# Shaping a minibinder against a RusA endonuclease

The target is a RusA family crossover junction endodeoxyribonuclease from Neisseriaceae, possibly a single domain of the protein. Its binding site spans an N-terminal helix, the face of a β-sheet and an acidic loop.

Target sequence: MESIDEFLERYEREHLIIRINGEPKGKGRPRFTKAGRAFTPKATRDYEDEVKAAAMRAALIQRWLKPDADDPLQVGIIARFAVPQSWSKKKRQAAWSGEIYPTAKPDADNVAKLICDALNGIAYHDDSRITTLTVLKRYADEEESPCVMVWVSRDKTAGITAQQSSAANEAEAA

The starting design is a 78-residue minibinder: GPFNKAEQAKFARKVRKLMQKDLKIIPPKLAARIEVKVELNSKTNTATITTSKKADDIAYFAGLLADGLTEFLQARAQ

In silico complex, binder last:
Amino acid sequence: MESIDEFLERYEREHLIIRINGEPKGKGRPRFTKAGRAFTPKATRDYEDEVKAAAMRAALIQRWLKPDADDPLQVGIIARFAVPQSWSKKKRQAAWSGEIYPTAKPDADNVAKLICDALNGIAYHDDSRITTLTVLKRYADEEESPCVMVWVSRDKTAGITAQQSSAANEAEAA
Amino acid sequence: GPFNKAEQAKFARKVRKLMQKDLKIIPPKLAARIEVKVELNSKTNTATITTSKKADDIAYFAGLLADGLTEFLQARAQ
């Protein structure tokens, strides 16, 4: 029987938490050269490299157990944007308290695309295994710098449902 | 049940420490300003983690942890 401390240690190894500092960015529309070739702007490439570096550091520190190829995964993303300095004190406080949410670009799906693509080969083999994806756009708190937080683990919804079915079948057979 | 009241309080404290210090889900500068309650129900062997409005952006992560805690409590009860 697993102890409380053993559970908590296992939980830390099975849940990869990544903090990426800086204003959140998203995948932009493709840009093209005169020859018609797609390219990614330098600022976006630099941010993608920072996402990869942060993920590799977090995986090392947490002793991340990379999922098996067939494991269903959940990915949660919280993008925390800077509150504009030009806003009134009242509006800035509303943003910091979570009374208002960011509704400007980047779009939530573009943020997710950038993050999930950057994590391929680091947090998981392929992002096709993501069966649950959650993306939140929020303002950073007054005491907090802008950042993105990412959480990767097995999708327990799929496992819980299968486990519950098997347990019920075994109980009836007995 | 799996815990008396003193053990429940100790476990809840360890879970809060995990979220705040070990996994860094809750920014340390904001810890005193953000309410996170960890509640264990010994009758149902379930865990609930609730967050104040200011911490609603971590509610998804809190829910995943609460589900894991509930699985652990129910496995111990069997």
């Amino acid at each position: 029987m697993e102890s409380i401390d053993e559970f908590l240690e296992r939980y830390e190894r099975e849940h990869l938490i990544i903090r990426i500092n800086g204003e959140p960015k998203g995948k932009g529309r493709p840009r093209f050269t005169k020859a018609g070739r797609a390219f990614t702007p330098k600022a976006t490439r630099d941010y993608e490299d920072e996402v990869k570096a942060a993920a590799m550091r977090a995986a090392l520190i947490q002793r991340w157990l990379k999922p098996d190829a067939d494991d269903p995964l959940q990915v949660g993303i919280i993008a925390r944007f800077a509150v504009p300095q030009s806003w009134s004190k009242k509006k800035r406080q509303a943003a910091w308290s979570g009374e208002i949410y960011p509704t400007a670009k980047p779009d939530a799906d573009n943020v997710a695309k950038l993050i999930c693509d950057a994590l391929n080969g680091i947090a998981y083999h392929d992002d096709s295994r993501i069966t649950t994806l959650t993306v939140l756009k929020r303002y950073a708190d007054e005491e907090e710098s802008p950042c993105v937080m990412v959480w990767v683990s097995r999708d327990k919804t799929a496992g819980i449902t299968a486990q519950q079915s098997s347990a019920a079948n075994e109980a009836e057979a007995a | 049940g799996p815990f008396n009241k003193a053990e429940q309080a100790k476990f809840a404290r360890k879970v809060r420490k995990l979220m705040q210090k070990d996994l860094k889900i809750i920014p340390p500068k904001l810890a005193a300003r953000i309410e996170v309650k960890v509640e264990l129900n010994s009758k149902t062997n379930t865990a609930t983690i609730t967050t104040s409005k200011k911490a609603d952006d971590i509610a998804y992560f809190a829910g995943l942890l609460a589900d894991g805690l509930t699985e652990f409590l129910q496995a111990r009860a069997q």

All structures and binding effects here are predictions from computer models, not measurements. Each step mutates the template, meaning the best design so far. Target residues are always identified as such; all others belong to the binder.

## The first helix and the loop beyond it

Do F11N and V15M together raise predicted binding? They don't; they lower it, and the template stays. In the binder's first helix, N11 lies against target I4 as F11 does, while M15 reaches target I4 and L8, where valine only grazes the latter. A polar amide may be a poor substitute for a ring on this hydrophobic patch, but either mutation could be responsible.

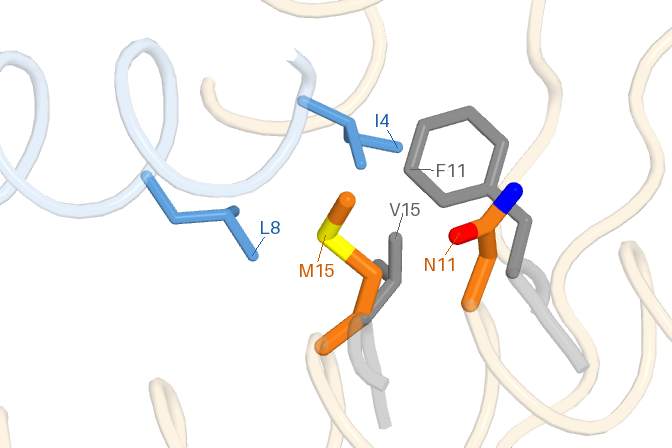
F11N and V15M beside target I4 and L8, with old side chains in gray, new ones in orange and target residues in blue. Throughout, dashed lines are the polar contacts of just the one model drawn; the text follows the consensus of the predictions, so the two can differ.

How does P27K stack up against the template? Far ahead in predicted binding, and it becomes the new template. The loop proline rests on target E144; lysine keeps that contact and adds a salt bridge to target D141, despite the nearby positive charge of target R80.

The whole binder also shifts. K21 pairs with target E12, the I26 backbone hydrogen-bonds to target R19, and D22 moves away from the like charge of target E12, although L23 and I25 lose some packing. The gain may owe more to replacing a rigid proline and resettling the binder than to the new charge.

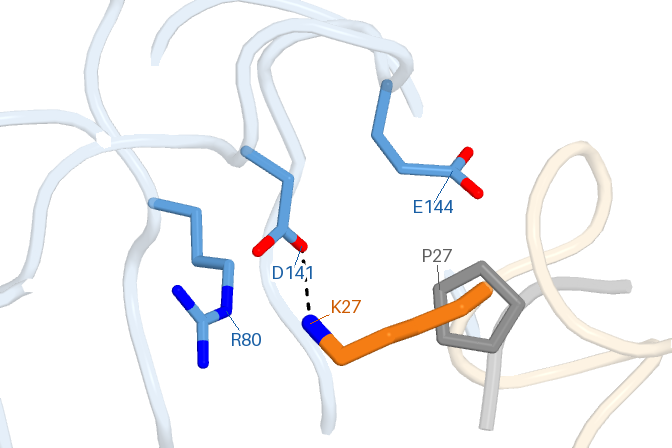
P27K with target R80, D141 and E144.

If we introduce K14F, does predicted binding go down? Yes, it drops. K14, in the first helix, forms a salt bridge with target D5, whereas phenylalanine leans on target L8 instead. The hydrophobic contact apparently does not repay the lost charge pair.

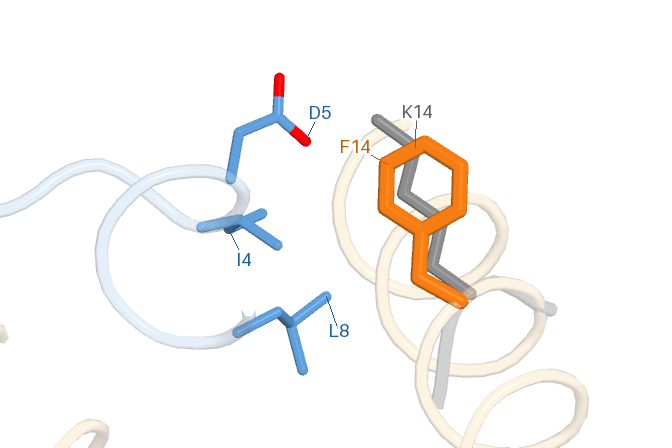
K14F with target I4, D5 and L8.

Is the K14Y variant a weaker or stronger partner for the target? Weaker, the prediction says, so K14 stays. Tyrosine likewise trades the bridge to target D5 for contact with target L8. Contacts also change around the binder's loop, but two rings with the same result suggest that position 14 is better served by a positive charge.

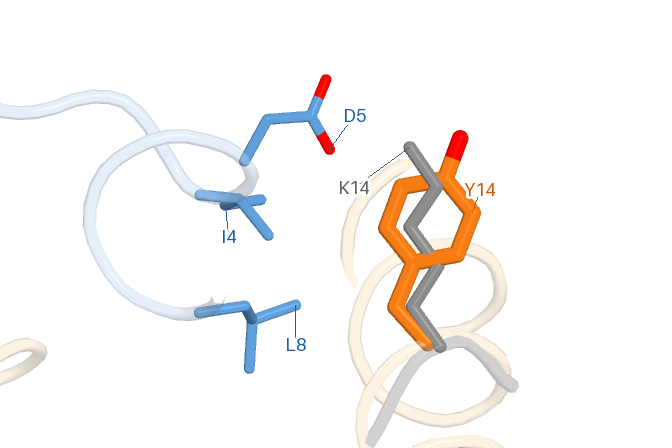
K14Y with target I4, D5 and L8.

## The target's N-terminus and acidic loop

Does pairing I26L with F72M improve modelled binding? No, it weakens it, and neither is kept. At the end of the first helix, L26 retains the backbone hydrogen bond to target R19 and the contact with target M149, but loses target W151. In the second helix, F72 covers target E2, S3, I4 and F7, while methionine reaches only the last. Both mutations thin the packing, so both may contribute.

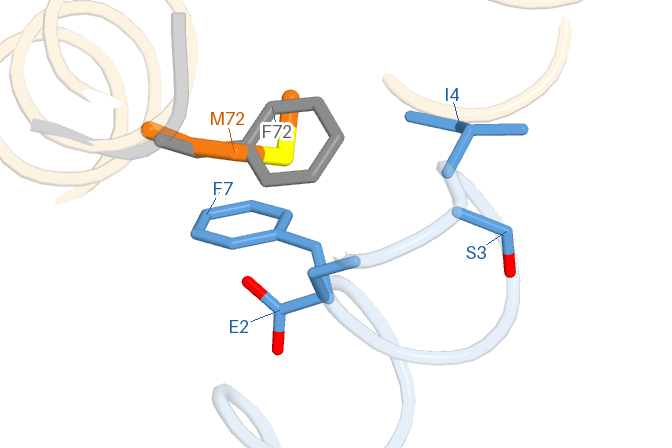
F72M with target E2, S3, I4 and F7.

Where does a variant with K27R and L69V stand against the template? Ahead of it in predicted binding, and both mutations are carried forward. Arginine keeps lysine's contacts, including the bridge to target D141, and V69 in the second helix meets target F7 as leucine does. Elsewhere, F11 gains contact with target F7, K14 with target L8, and R33 pairs with target E143. The mutated residues' own contacts do not explain the gain, and neither can take sole credit.

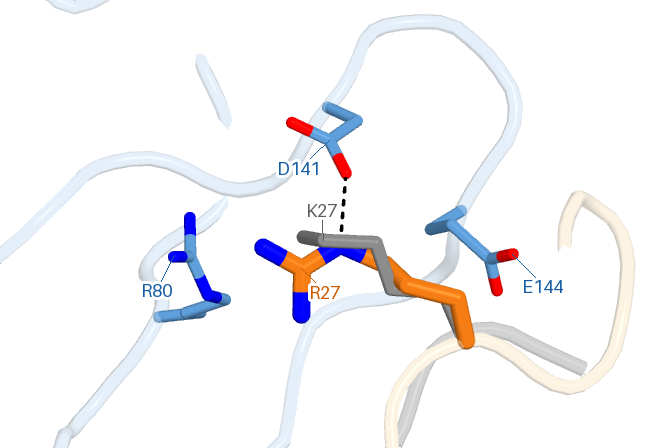
K27R with target R80, D141 and E144.

If we make F72I, does computed binding fall? Yes, so F72 stays. Isoleucine touches target F7 but gives up target E2, S3 and I4, and R76 loses its hydrogen bond to the backbone of target E2. As with methionine, being hydrophobic seems insufficient: the broad ring probably spans a surface that these aliphatic side chains cannot.

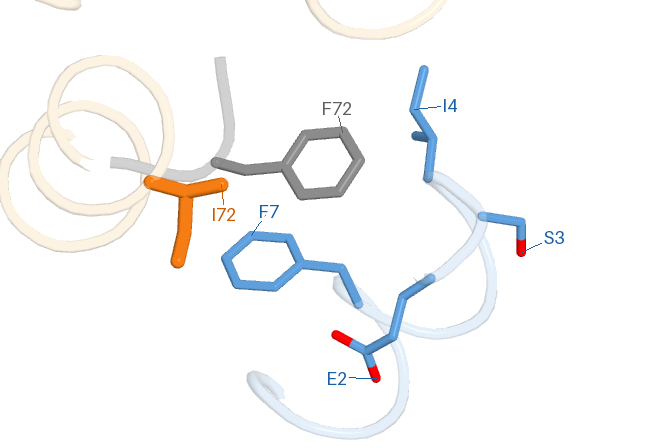
F72I with target E2, S3, I4 and F7.

Do D22H and E71A make a weaker or stronger partner? Apparently neither: predicted binding is about the same, and the template stays. In the first helix, histidine rests on target I17 just as aspartate does. In the second, alanine removes the salt bridge from E71 to target K156, suggesting that this pair adds little, unless D22H offsets its loss.

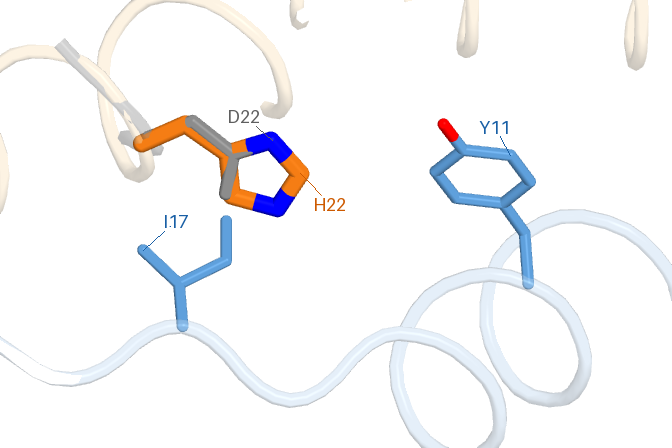
D22H with target Y11 and I17.

Does L65F raise predicted binding? It doesn't; binding is flat, and leucine stays. Either residue in this second-helix position lies against target Y11 and makes a backbone hydrogen bond to it. The ring also reaches target L8, but L18 loses its contact with target Y11, so the changes may cancel.

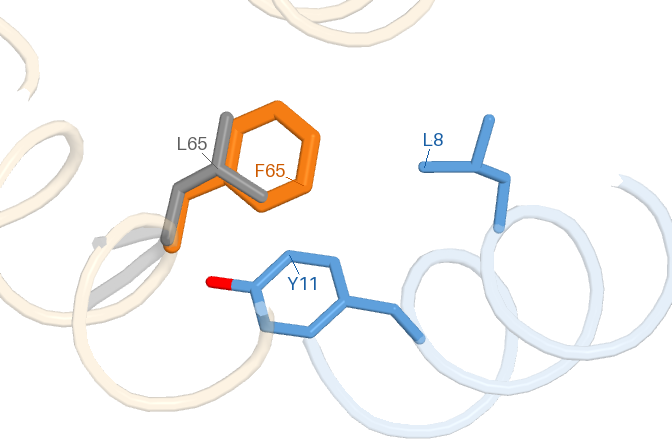
L65F with target L8 and Y11.

How do R27K and K29Y together compare with the template? Roughly level in modelled binding, and neither is adopted. Lysine preserves arginine's bridge to target D141, and Y29 repeats the packing and backbone hydrogen bond that K29 makes with target E144. A backbone bond needs no particular side chain, which may explain the tolerance at this loop position.

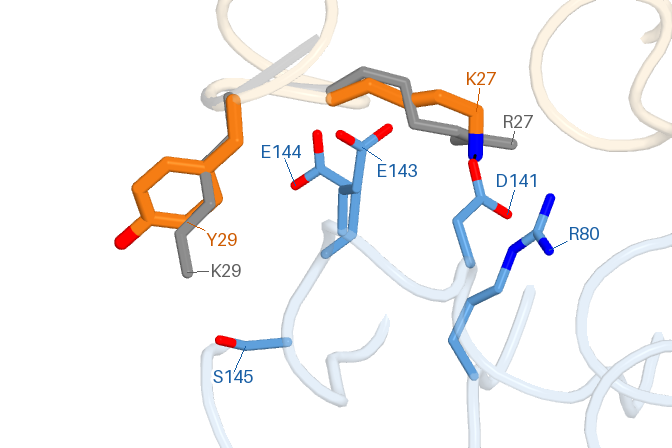
R27K and K29Y with target R80, D141, E143, E144 and S145.

## The sheet face and its borders

If we introduce F61S, does predicted binding go down? No, it goes up, and this variant becomes the template. F61, in the second helix, presses against target I17 and W151. Serine gives up the former but still touches the tryptophan and now hydrogen-bonds to it, while Y60 loses its own hydrogen bond there.

I26 and D57 also gain contact with target W151. Tryptophan offers a ring NH as well as a hydrophobic face, and a small polar residue plausibly satisfies that group while letting its neighbours move in.

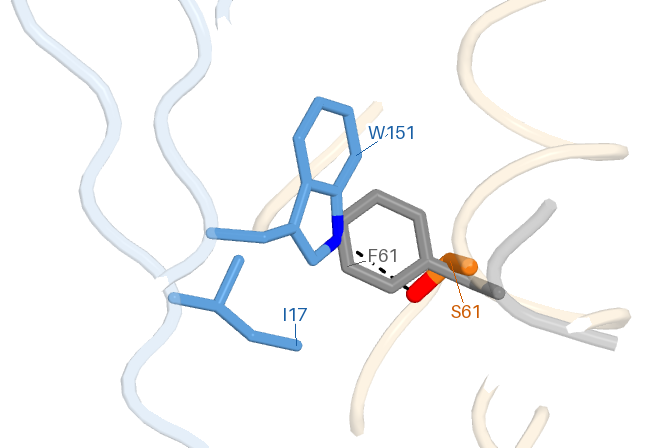
F61S with target I17 and W151.

Is a variant with K10E and R27M a weaker or stronger partner? Neither, by prediction, so the template is unchanged. Position 10, in the first helix, makes no lasting target contact with either charge. M27 stays against target E144 but loses both the bridge to target D141 and the contact with target R80. Removing an attraction and a repulsion together may leave little net change.

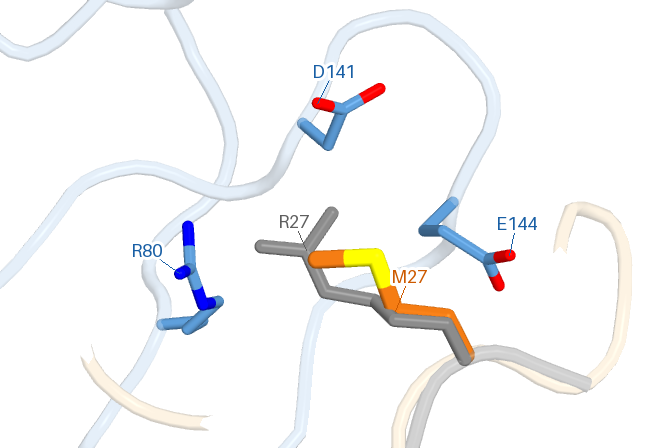
R27M with target R80, D141 and E144.

Do R33K and G68E strengthen computed binding? They don't; it stays level, and neither is kept. In the loop, K33 loses arginine's bridge to target E143. In the second helix, G68 only skims target F7 and Y11, whereas glutamate lies against both, reaches target H15 and pairs with target K156. The gain may balance the loss, or neither may matter much.

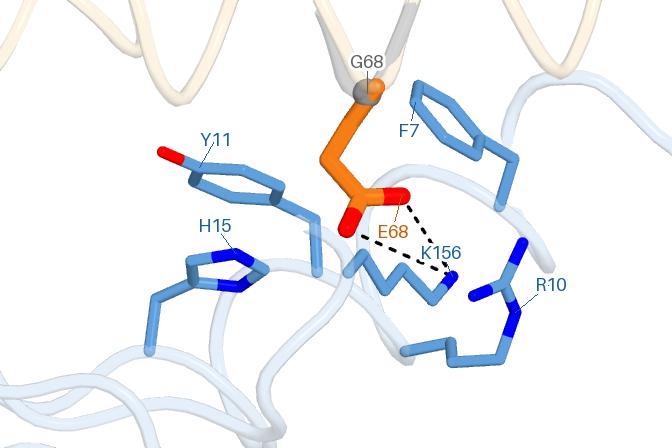
G68E with target F7, R10, Y11, H15 and K156.

How does R27M combined with Y60R stack up? About even with the template in predicted binding, so it is set aside. M27 again lacks the bridge to target D141. Y60, in the second helix, covers target G76, T134 and W151; arginine still packs against the glycine and tryptophan, and hydrogen-bonds to the threonine. Its long chain and flat tip may stand in for the ring.

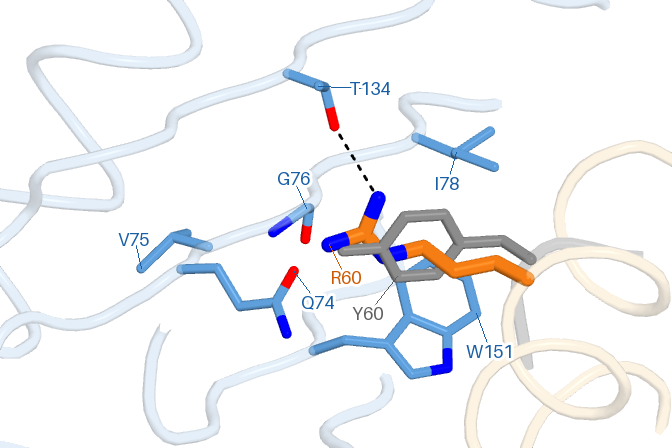
Y60R with target Q74, V75, G76, I78, T134 and W151.

If we introduce R27H alone, does modelled binding drop? No, it holds steady, and R27 stays. Histidine keeps only the contact with target E144, without arginine's links to target D141 and R80. In this template, then, the salt bridge from position 27 appears dispensable, consistent with the idea that the earlier gain comes from removing proline.

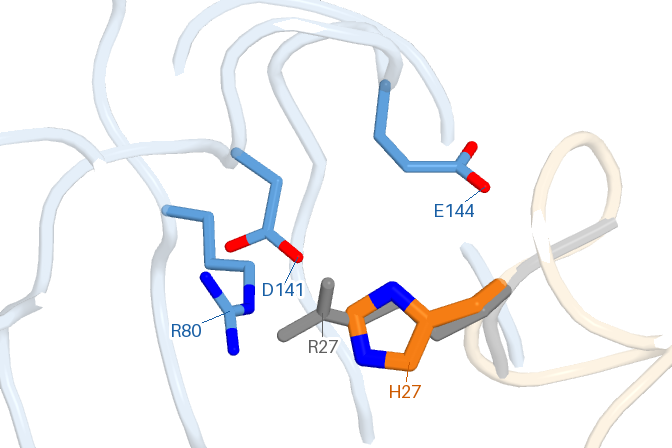
R27H with target R80, D141 and E144.

## Where the first helix meets the sheet

Is the I26V variant a weaker or stronger partner? Apparently neither in the prediction, and isoleucine stays. Valine retains the packing against target M149 and W151 and the backbone hydrogen bond to target R19, losing the one to target R80. Both side chains are β-branched, and the shorter seems sufficient to cover this patch.

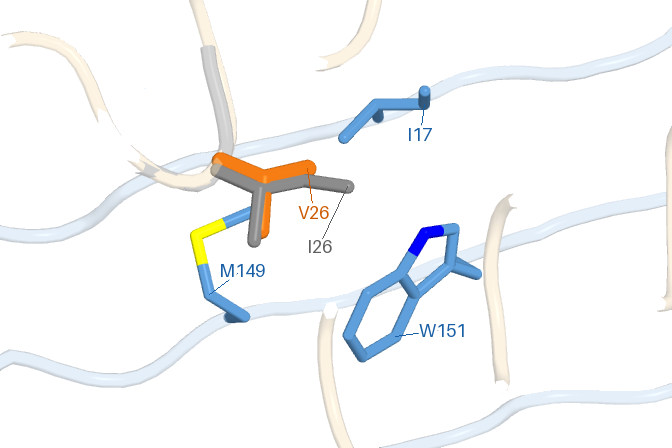
I26V with target I17, M149 and W151.

Does D22G raise predicted binding? It doesn't; binding is flat, and the template stands. Aspartate rests on target I17, which glycine hardly reaches, while K21 gains packing against target E12. Even though glycine generally destabilizes helices, removing this side chain appears to cost little at the interface.

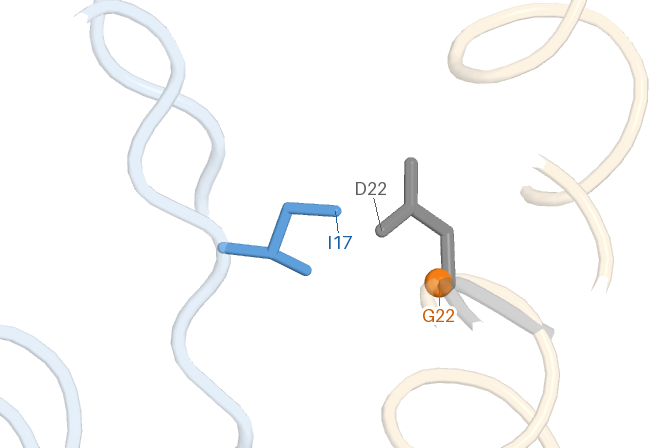
D22G with target I17.

How does D22Q compare with the template? Roughly level in computed binding, so it is not adopted. Glutamine meets target I17 as aspartate does, and K21 again settles against target E12. Alongside the histidine and glycine variants, this suggests that position 22 has little preference for size or charge in this pose.

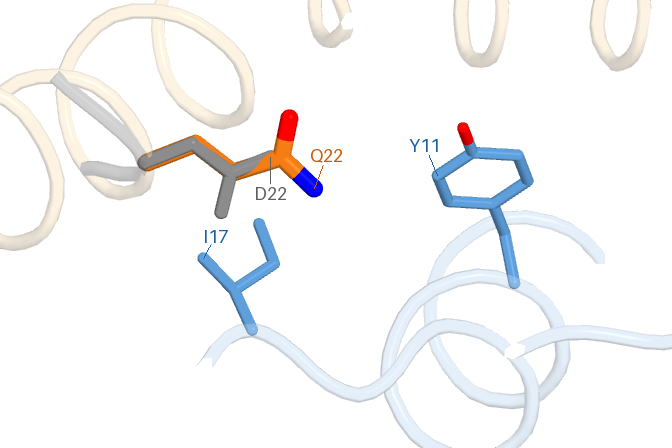
D22Q with target Y11 and I17.

## The whole interface

The best design overall carries P27R (by way of lysine), F61S and L69V, and is predicted to bind far better than the start, with a confidently modelled interface.

Final sequence: GPFNKAEQAKFARKVRKLMQKDLKIIRPKLAARIEVKVELNSKTNTATITTSKKADDIAYSAGLLADGVTEFLQARAQ

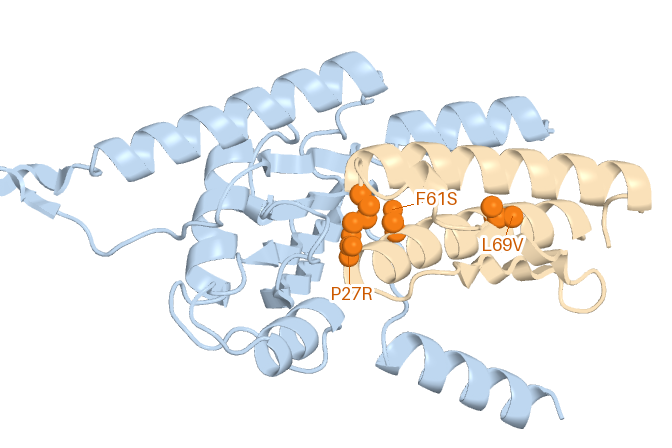
The final complex, with the target in pale blue, the binder in pale orange and the side chains that differ from the start as orange spheres.

Along the target's N-terminus and adjoining helix, the predictions favor a broad aromatic ring at binder position 72 and a positive charge at 14, opposite target D5. Hydrophobic residues at 11, 65 and 69 complete this patch, although the evidence for F11 and V69 comes from paired mutations.

On the sheet, they favor a small hydrogen-bonding residue at 61 beside target W151, with isoleucine or valine at 26 covering target M149 and W151. At the acidic loop, position 27 does well with lysine, arginine, methionine or histidine, so it need not be charged. Position 22 is also permissive.

The predictions argue against proline at 27, a bulky phenylalanine at 61, aromatic rings at 14 and aliphatic replacements for F72.